# A nanobody against the helical face of Darcynin 2

This site on the bacterial protein Darcynin 2 posed a problem of mixed chemistry. Arginines and glutamates lay close together along a helix, beside hydrophobic side chains from that helix and the neighbouring strands. A binder had to suit both signs of charge as well as the nonpolar surface, and repay the cost of stripping water from any polar group it covered.

The structures and the direction of each change in binding were computed, and none was confirmed by measurement.

Target sequence: MNIIQIVLLEFYPSWLALPRERRRAYAQGLEEIIAKHPDVKVRFCDSEAFPGSNFTDFLICETENLKSYHFMWEEIRDSTPYTQGYFKIKDVIMGAENAFQSYEKENLNL

Starting nanobody: EVQLVESGGGLVKPGGSLRLSCAASGFTFSDDAMAWFRQAPGKEREFVSKIFPSGFAVYADSVKGRFTISRDNAKNSLYLQMNSLRAEDTAVYYCARPPVGFVPEEEIWGQGTLVTVSS

Folding the sequences together gives this model.
């Protein structure tokens, strides 16, 4: 059963104040962590240019393996850009894709 | 000036091997993830492989187990060892410093080197 996670992020002004080469290095480190967990598919979306957002970016994550999702975030939380406070998770929306259909198939034999 | 110059392309029979090289200059090569892309005639450019500064590598499914990306930071060089070559591997291969998510910046591309796999 595929689990979808919409992860709302806030990148603080201290992130924007970093030199572009420093931001690039930190971003490559985050991308490497994500790449080490290939059963978690991750799409990055920039929201800052859109009016009314109370977050700067969001990720769309999906996986059938919540352990991999958890370990990926443990590594991200250990990374320098997170521990230095350049961004934080504002909120997470999590749901199971097609869960109602799975219930009907498995429990009701439909 | 930033430059990426590929070499090592050529004609090879199916099942054969080639090693591509990319010489980088004008930036701090050791700080950057580097990648190979390829473009077959009449097709869009496609991802082949990426190597991070740490040495961790990722591959497109179509080349896993046959291709190996590597880097030599002392020589500012990126490599692609291509084994068990197939006709569908025929393409122009490009060395790149790919864009990074979370940070907008210009892509850097080489001129490309032609690999032809034919009987």
């Amino acid at each position: 059963m595929n689990i979808i996670q919409i992860v709302l992020l806030e990148f603080y002004p201290s992130w924007l104040a970093l030199p572009r080469e420093r931001r690039r290095a930190y971003a490559q480190g985050l991308e490497e962590i994500i790449a080490k967990h290939p059963d978690v598919k991750v799409r990055f979306c920039d929201s800052e240019a859109f009016p009314g957002s109370n977050f700067t970016d969001f990720l769309i994550c999906e996986t059938e393996n919540l352990k991999s999702y958890h370990f990926m975030w443990e590594e991200i939380r250990d990374s320098t850009p997170y521990t230095q406070g350049y961004f934080k998770i504002k909120d997470v929306i999590m749901g199971a894709e097609n869960a109602f259909q799975s219930y009907e198939k498995e429990n009701l034999n439909l | 000036e930033v430059q990426l110059v590929e070499s090592g392309g050529g004609l090879v029979k199916p099942g054969g091997s080639l090693r591509l090289s990319c010489a980088a200059s004008g930036f701090t090569f050791s700080d950057d993830a580097m990648a190979w892309f390829r473009q077959a005639p009449g097709k869009e450019r496609e991802f082949v492989s990426k190597i991070f500064p740490s040495g961790f590598a990722v591959y497109a499914d179509s080349v896993k187990g046959r291709f190996t990306i590597s880097r030599d930071n002392a020589k500012n060089s990126l490599y692609l060892q291509m084994n068990s070559l197939r006709a569908e591997d025929t393409a122009v291969y490009y060395c790149a410093r790919p864009p990074v998510g979370f940070v907008p910046e210009e892509e850097i591309w080489g001129q490309g080197t032609l690999v032809t796999v034919s009987s």

Numbering runs sequentially along each chain and follows no antibody scheme. Each design was made from, and compared with, the best one so far, called the parent. All substitutions were in the nanobody.

## The loops along the helix

The first design carried P98→A in CDR3, where the proline had no steady contact with the target. It ranked level with the parent and was not kept. The alanine only grazed target R24, and the proline's rigid ring seemed dispensable.

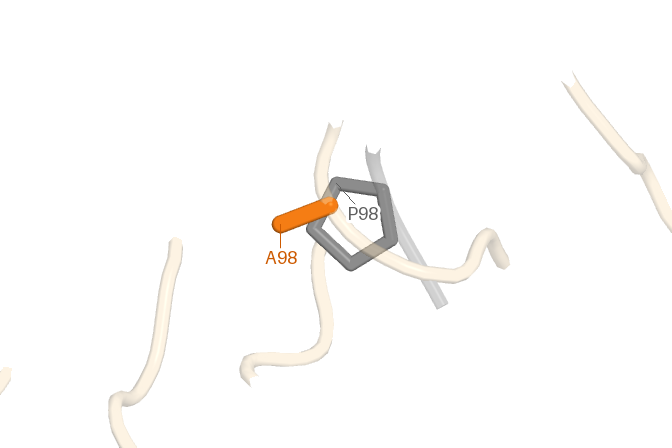
P98→A, with the old side chain gray and the new one orange; target residues, blue in close-ups, are too distant to be drawn here. The close-ups each come from a single predicted structure, whose polar contacts are dashed; the text counts only contacts that most of the models share.

D31→S in CDR1 came together with F52→R in CDR2. D31 had made a backbone hydrogen bond to target Q28, and F52 had lain across target E31, E32 and A35. Predicted affinity decreased sharply. The complex could not be modelled reliably, so there were no new contacts to read. Arginine might look a natural partner for glutamates, but it may have been a poor replacement for a flat ring against the helix.

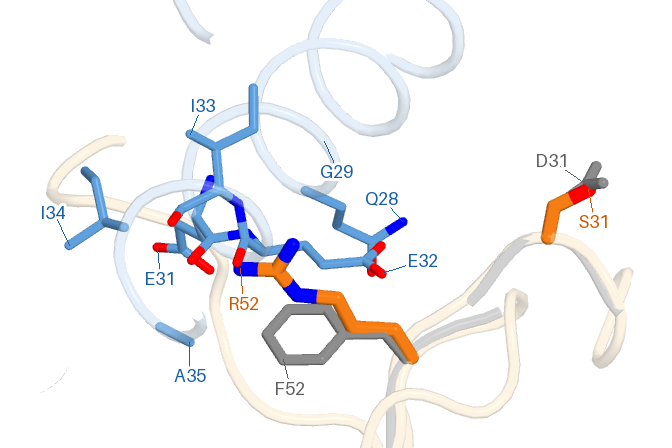
D31→S and F52→R laid onto the parent's pose, with target residues including Q28, E31, E32 and A35.

V58→R changed a CDR2 valine that only just reached target A35. This design was inferior by the score. The arginine rested on A35 and hydrogen-bonded to its backbone, while binder D31 lost its bond to target Q28. The new contacts may not have repaid the cost of immobilising a long, charged side chain.

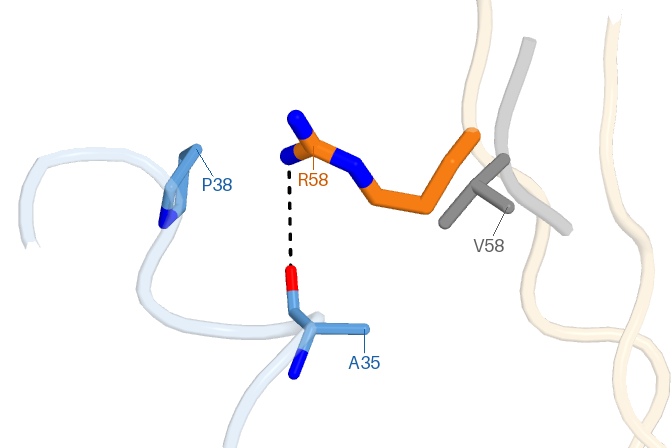
V58→R beside target A35 and P38.

Next, F52→W enlarged the ring over target E31, E32 and A35, and R97→S removed a positive CDR3 charge from near target R24. Predicted affinity was essentially unchanged, and the parent stayed. The tryptophan kept the old contacts, reached target Q28 and hydrogen-bonded to its backbone. Binder S97 and the P98 backbone both bonded to R24, although binder D31 lost its bond to Q28. The richer contacts did not explain the flat result.

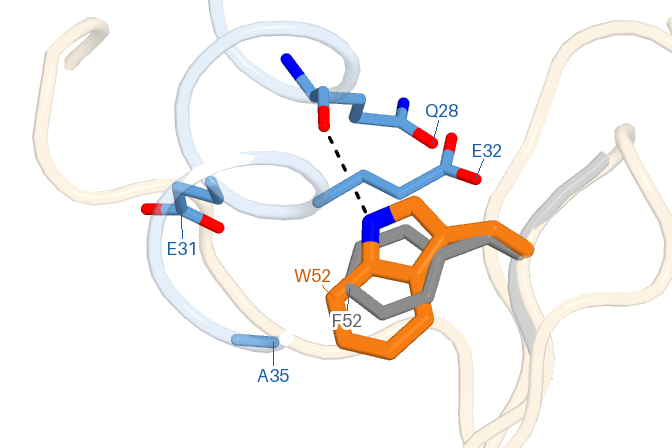
F52→W with target Q28, E31, E32 and A35.

F52→Y added a hydroxyl to the same ring and was paired with F102→P, which removed a CDR3 phenylalanine seated among target F11, A27, L30, E31 and F44. Together they were predicted to be harmless, but brought no gain and were left behind. The tyrosine lay against target Q28, E31 and E32 and hydrogen-bonded to E31. The proline retained only F44, and binder G101 and V103 lost contacts too. Gains around the tyrosine may have offset losses in CDR3, though neither substitution was tested alone.

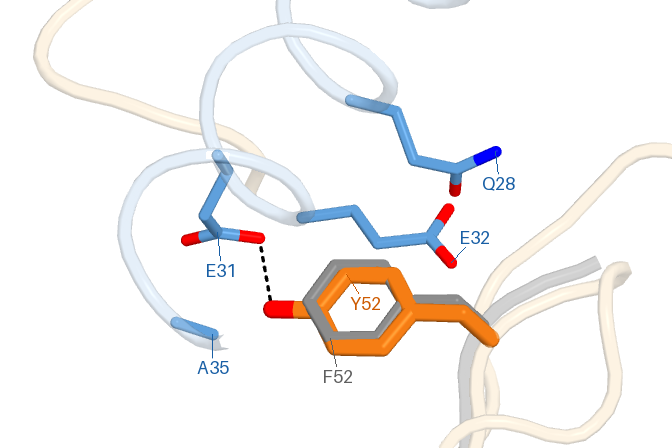
F52→Y with target Q28, E31, E32 and A35.

D32→E lengthened the CDR1 acid that formed a salt bridge with target R24. The ranking hardly moved, so aspartate remained. The glutamate preserved the bridge, leaned on R24 and added a hydrogen bond to target Q28, gains perhaps cancelled by its greater flexibility.

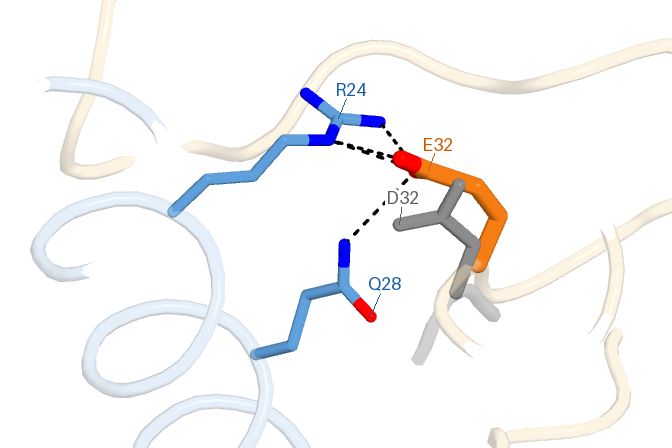
D32→E near target R24 and Q28.

D32→Q neutralised that partner of target R24, while F52→R again replaced the ring over target E31, E32 and A35. The design ranked far lower, and no trustworthy bound arrangement emerged. Both designs containing R52 had now fallen steeply, which made the arginine the likely cause without isolating it.

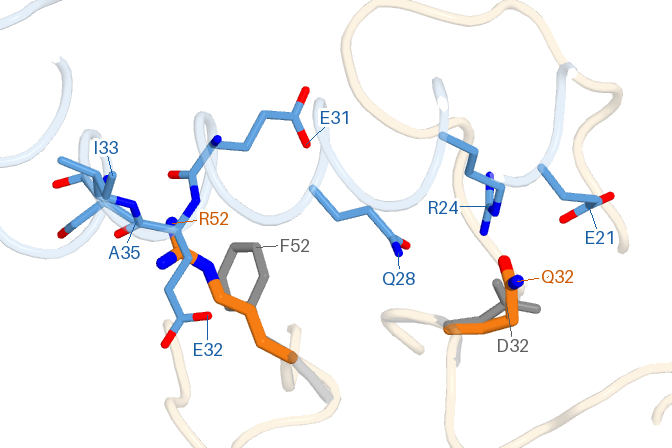
D32→Q and F52→R laid onto the parent's pose, with target residues including R24, Q28, E31, E32 and A35.

S54→H replaced a CDR2 serine that hydrogen-bonded to target E32. The substitution was predicted to be very harmful. The histidine merely brushed E32, and the bond from binder D31 to target Q28 also disappeared. A short hydroxyl probably met the carboxylate at a distance and angle that the larger ring could not reproduce.

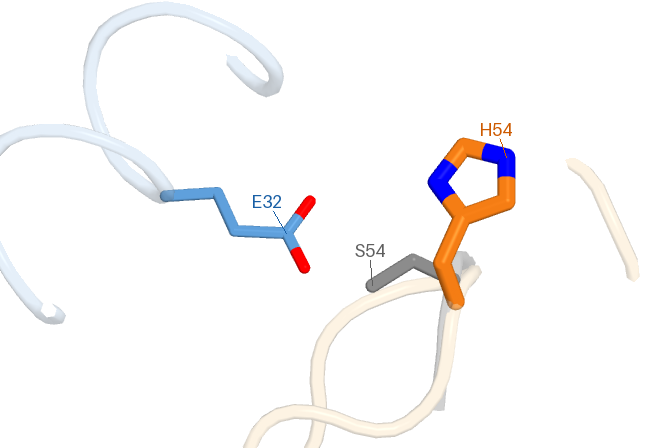
S54→H beside target E32.

## CDR3, between helix and strands

V100→G removed a side chain that rested on target A27 and Q28. The design was neither superior nor inferior by the score, and valine was retained. Glycine made only glancing contact with target E31. Binder F102 gained a backbone hydrogen bond to E31 as binder D31 lost its own to Q28, so a small adjustment of the loop may have compensated for the missing valine.

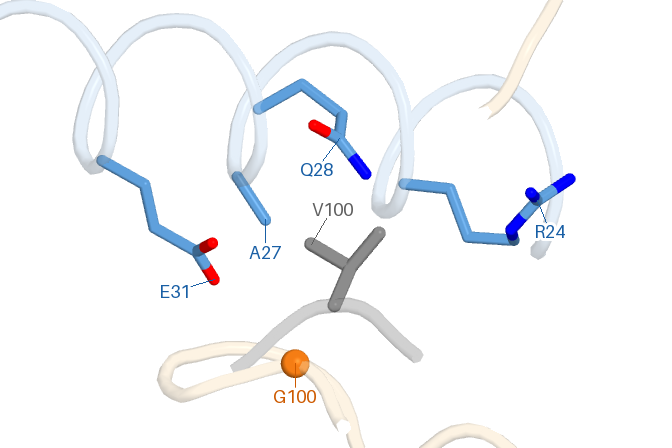
V100→G with target R24, A27, Q28 and E31.

G101→M added a side chain where glycine had offered just a backbone hydrogen bond to target E31. Predicted affinity increased, and this design became the parent. The methionine kept the bond and settled against target E31, I34 and F44. Binder F102 now reached target L59, and binder P104 made a backbone hydrogen bond to target R20. A flexible, nonpolar chain probably covered hydrophobic surface between helix and strand that glycine had left unused.

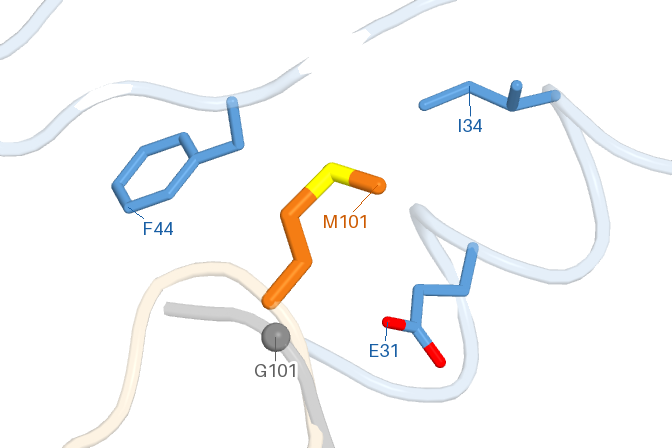
G101→M with target E31, I34 and F44.

On that background, E105→T replaced a glutamate that lay against target R24 and formed a salt bridge with it. The design ranked higher and was carried forward. Threonine scarcely touched R24, but binder F102 gained target I34 and binder V103 gained target A27. Meanwhile M101 let go of I34 and P104 lost its bond to target R20. Exposed salt bridges often yield little once desolvation is paid for, and releasing this one may have let the loop's hydrophobic tip seat better.

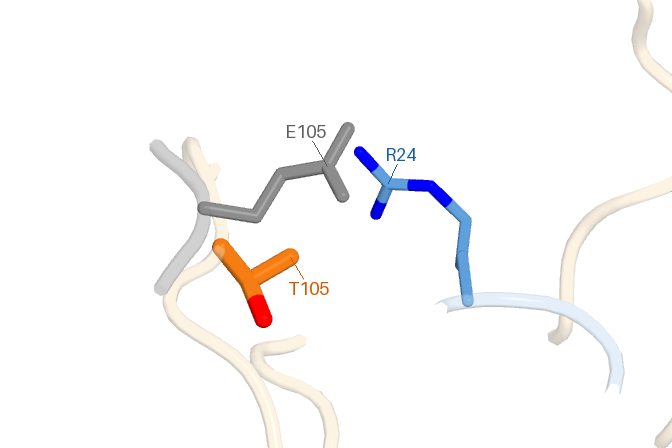
E105→T beside target R24.

## CDR2 and the acidic stretch of the helix

F56→E replaced a CDR2 ring that covered target E32, A35 and K36, and P99→S changed a CDR3 proline in marginal contact with target E31. The pair was predicted to be harmful. E56 lost A35 and K36 and sat against the like charge of target E32, whereas S99 stayed as peripheral as the proline. Lost packing and repulsion at position 56 were the likelier explanation, although a looser CDR3 could have contributed.

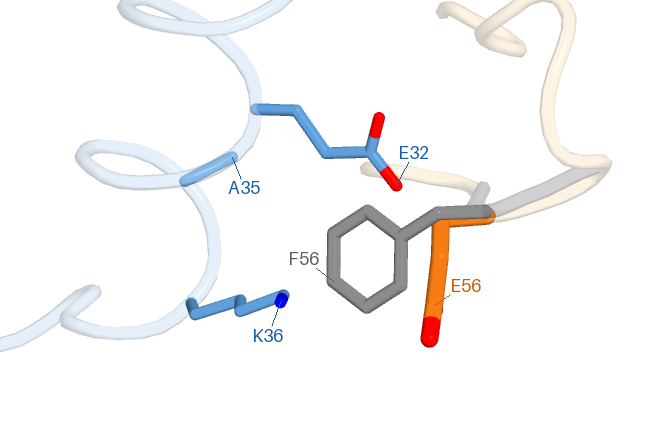
F56→E with target E32, A35 and K36.

S54→Q put an amide in place of the hydroxyl that bonded to target E32. Predicted affinity decreased. Glutamine can donate hydrogen bonds, yet here it only skimmed E32. As with histidine, the likely trouble was a polar group held too far from the backbone for this partner.

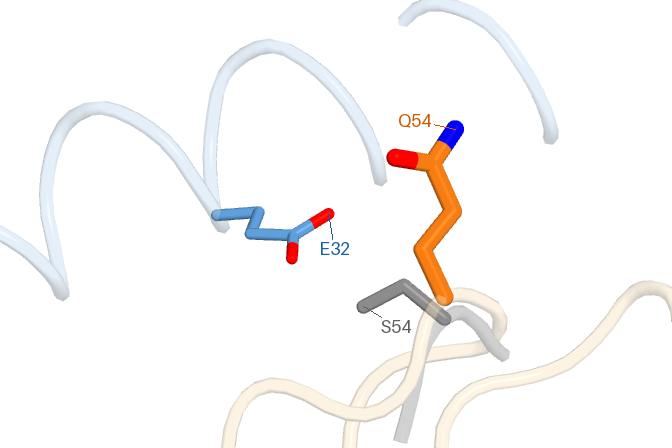
S54→Q beside target E32.

## Around the target's arginines

D32→F and A33→I changed adjacent CDR1 residues, the first salt-bridged to target R24 and the second joined to target Q28 by a backbone hydrogen bond. The design was superior by the score and became the parent. F32 lay against R24, while I33 kept the bond to Q28 and added side-chain contact with it. Binder R97 was also no longer close to the like charge of R24. Aromatic rings suit arginine's flat guanidinium group and aliphatic stem, so better packing and less repulsion were plausible reasons, but the credit belonged to the pair.

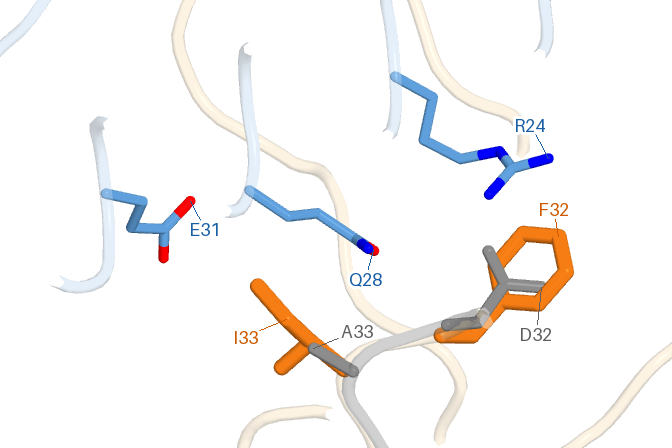
D32→F and A33→I with target R24, Q28 and E31.

V103→E introduced an acid where valine had touched target W15, R23 and A27. It ranked alongside the parent and was not adopted. The glutamate formed salt bridges with target R20 and R23 but gave up W15 and A27, apparently an even trade of nonpolar contact for charge pairing.

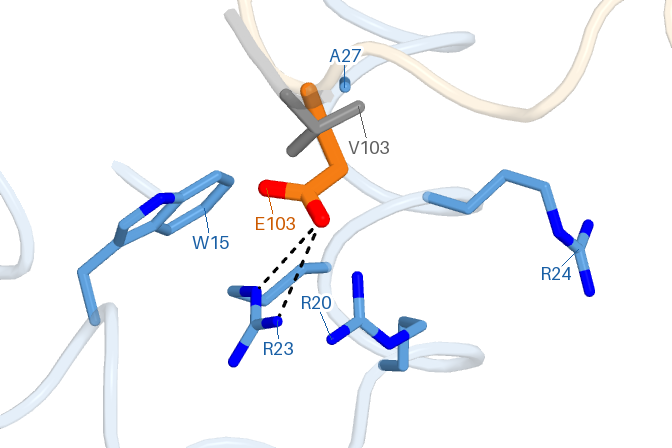
V103→E with target W15, R20, R23, R24 and A27.

E106→P altered a CDR3 residue that had no lasting contact with the target. Predicted affinity held steady, and the parent stood. Proline made no lasting contact either, suggesting that this position lay outside the working interface.

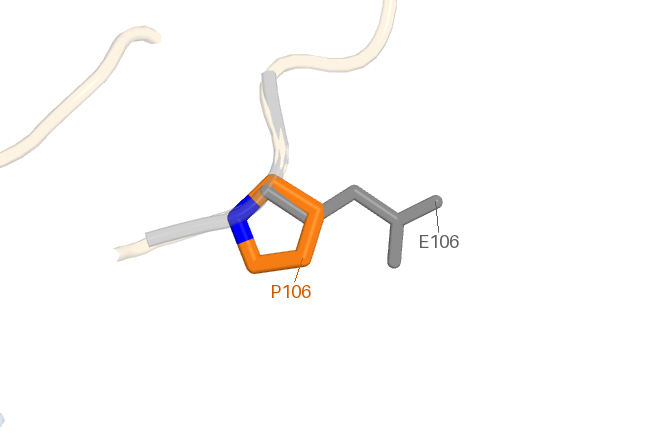
E106→P, with no target residue near enough to be drawn.

F32→Y added a hydroxyl to the ring resting on target R24. The substitution was predicted to be harmless, with no advantage to carry forward. Tyrosine made the same contact, and its hydroxyl seemed to find nothing useful to do.

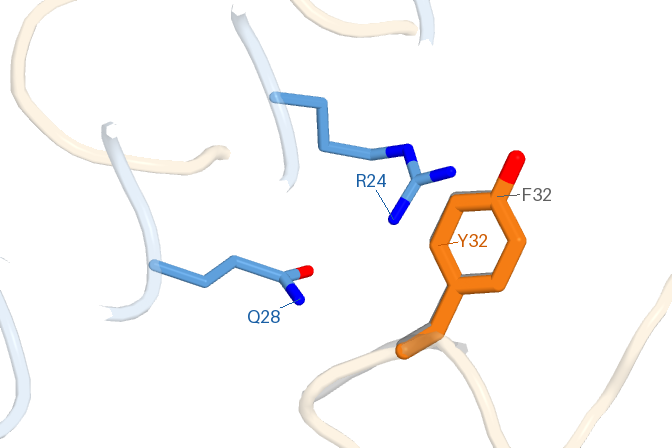
F32→Y near target R24 and Q28.

## The hydrophobic patch and the middle of the helix

F52→I and F102→L exchanged aromatic side chains for aliphatic ones. F52 had covered target E31, E32 and A35, and F102 had nestled among target F11, A27, L30, I34, F44 and L59. The design was far inferior by the score. I52 held only E32, while L102 touched target F11, W15, A27 and F44 but lost L30, I34 and L59. Hydrophobicity alone apparently could not replace the rings' reach. The loss could not be assigned to either position, especially as proline at 102 had been tolerated alongside Y52 in an earlier background.

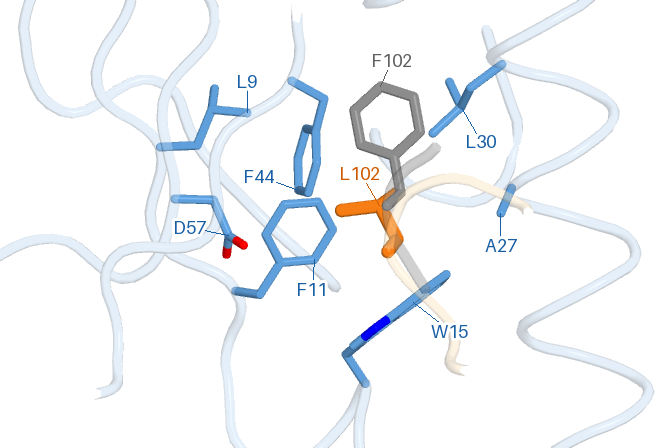
F102→L with target residues including F11, W15, A27, L30 and F44.

F32→W enlarged the ring on target R24, and V100→Q replaced the valine lying on target A27 and Q28. Predicted affinity stayed about the same, and neither was kept. Tryptophan still rested on R24. Glutamine packed against Q28 and hydrogen-bonded to it, while binder I33 lost its backbone bond to that residue, so Q28 may simply have exchanged partners.

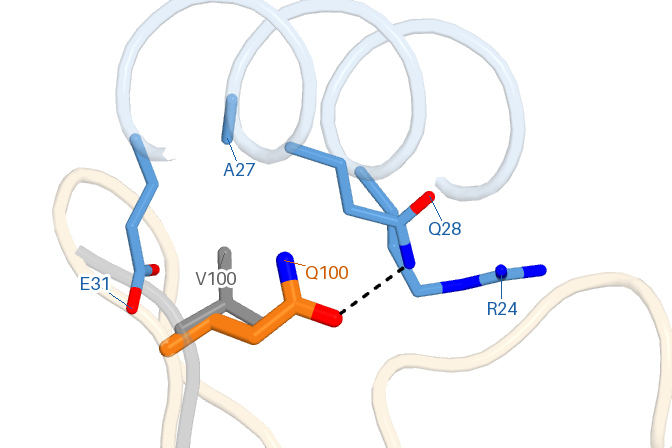
V100→Q with target R24, A27, Q28 and E31.

## The interface as a whole

The best design of the series carried D32→F, A33→I, G101→M and E105→T. It ranked far higher than the starting nanobody, and its interface was predicted with confidence.

Its sequence: EVQLVESGGGLVKPGGSLRLSCAASGFTFSDFIMAWFRQAPGKEREFVSKIFPSGFAVYADSVKGRFTISRDNAKNSLYLQMNSLRAEDTAVYYCARPPVMFVPTEEIWGQGTLVTVSS

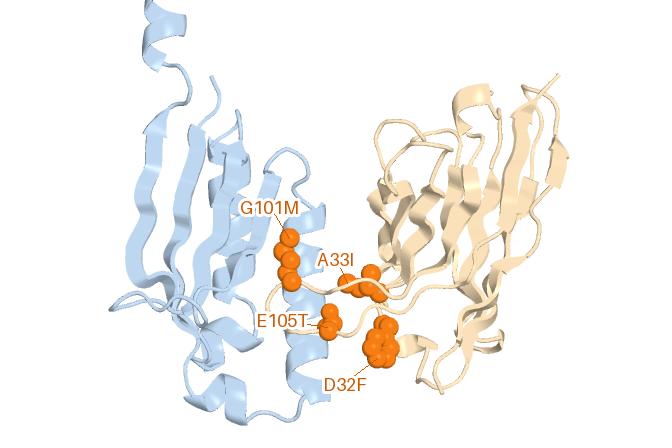
The whole final complex, with the target pale blue, the nanobody pale orange and the side chains that differ from the start as orange spheres.

The predictions favored a hydrophobic CDR3 tip reaching from the target's helix to its strands. In the best design, binder M101 lay on target V42 and F44 while keeping its backbone bond to E31, and binder F102 sat among target F11, A27, L30, I34, F44 and L59. Binder positions 100 and 103 were more forgiving, and the substitutions at 98 and 106 mattered little.

Along the helix, they favored an aromatic ring at binder position 52, phenylalanine at 56 and a small hydrogen-bonding serine at 54. Binder K50, never varied, supplied a salt bridge to target E31. Near target R24 and Q28, the preferred combination was an aromatic at binder position 32, isoleucine at 33 and threonine at 105, with no apparent need for a salt bridge to R24.

The changes to avoid, by these predictions, were larger polar residues at 54 and arginine at 58. On the less direct evidence of paired substitutions, so were arginine at 52, an acid at 56 beside target E32, and aliphatic replacements for the rings at 52 and 102 together. Charged as this surface was, the higher-ranking designs covered it with well-fitted nonpolar side chains and kept a few precisely placed polar contacts.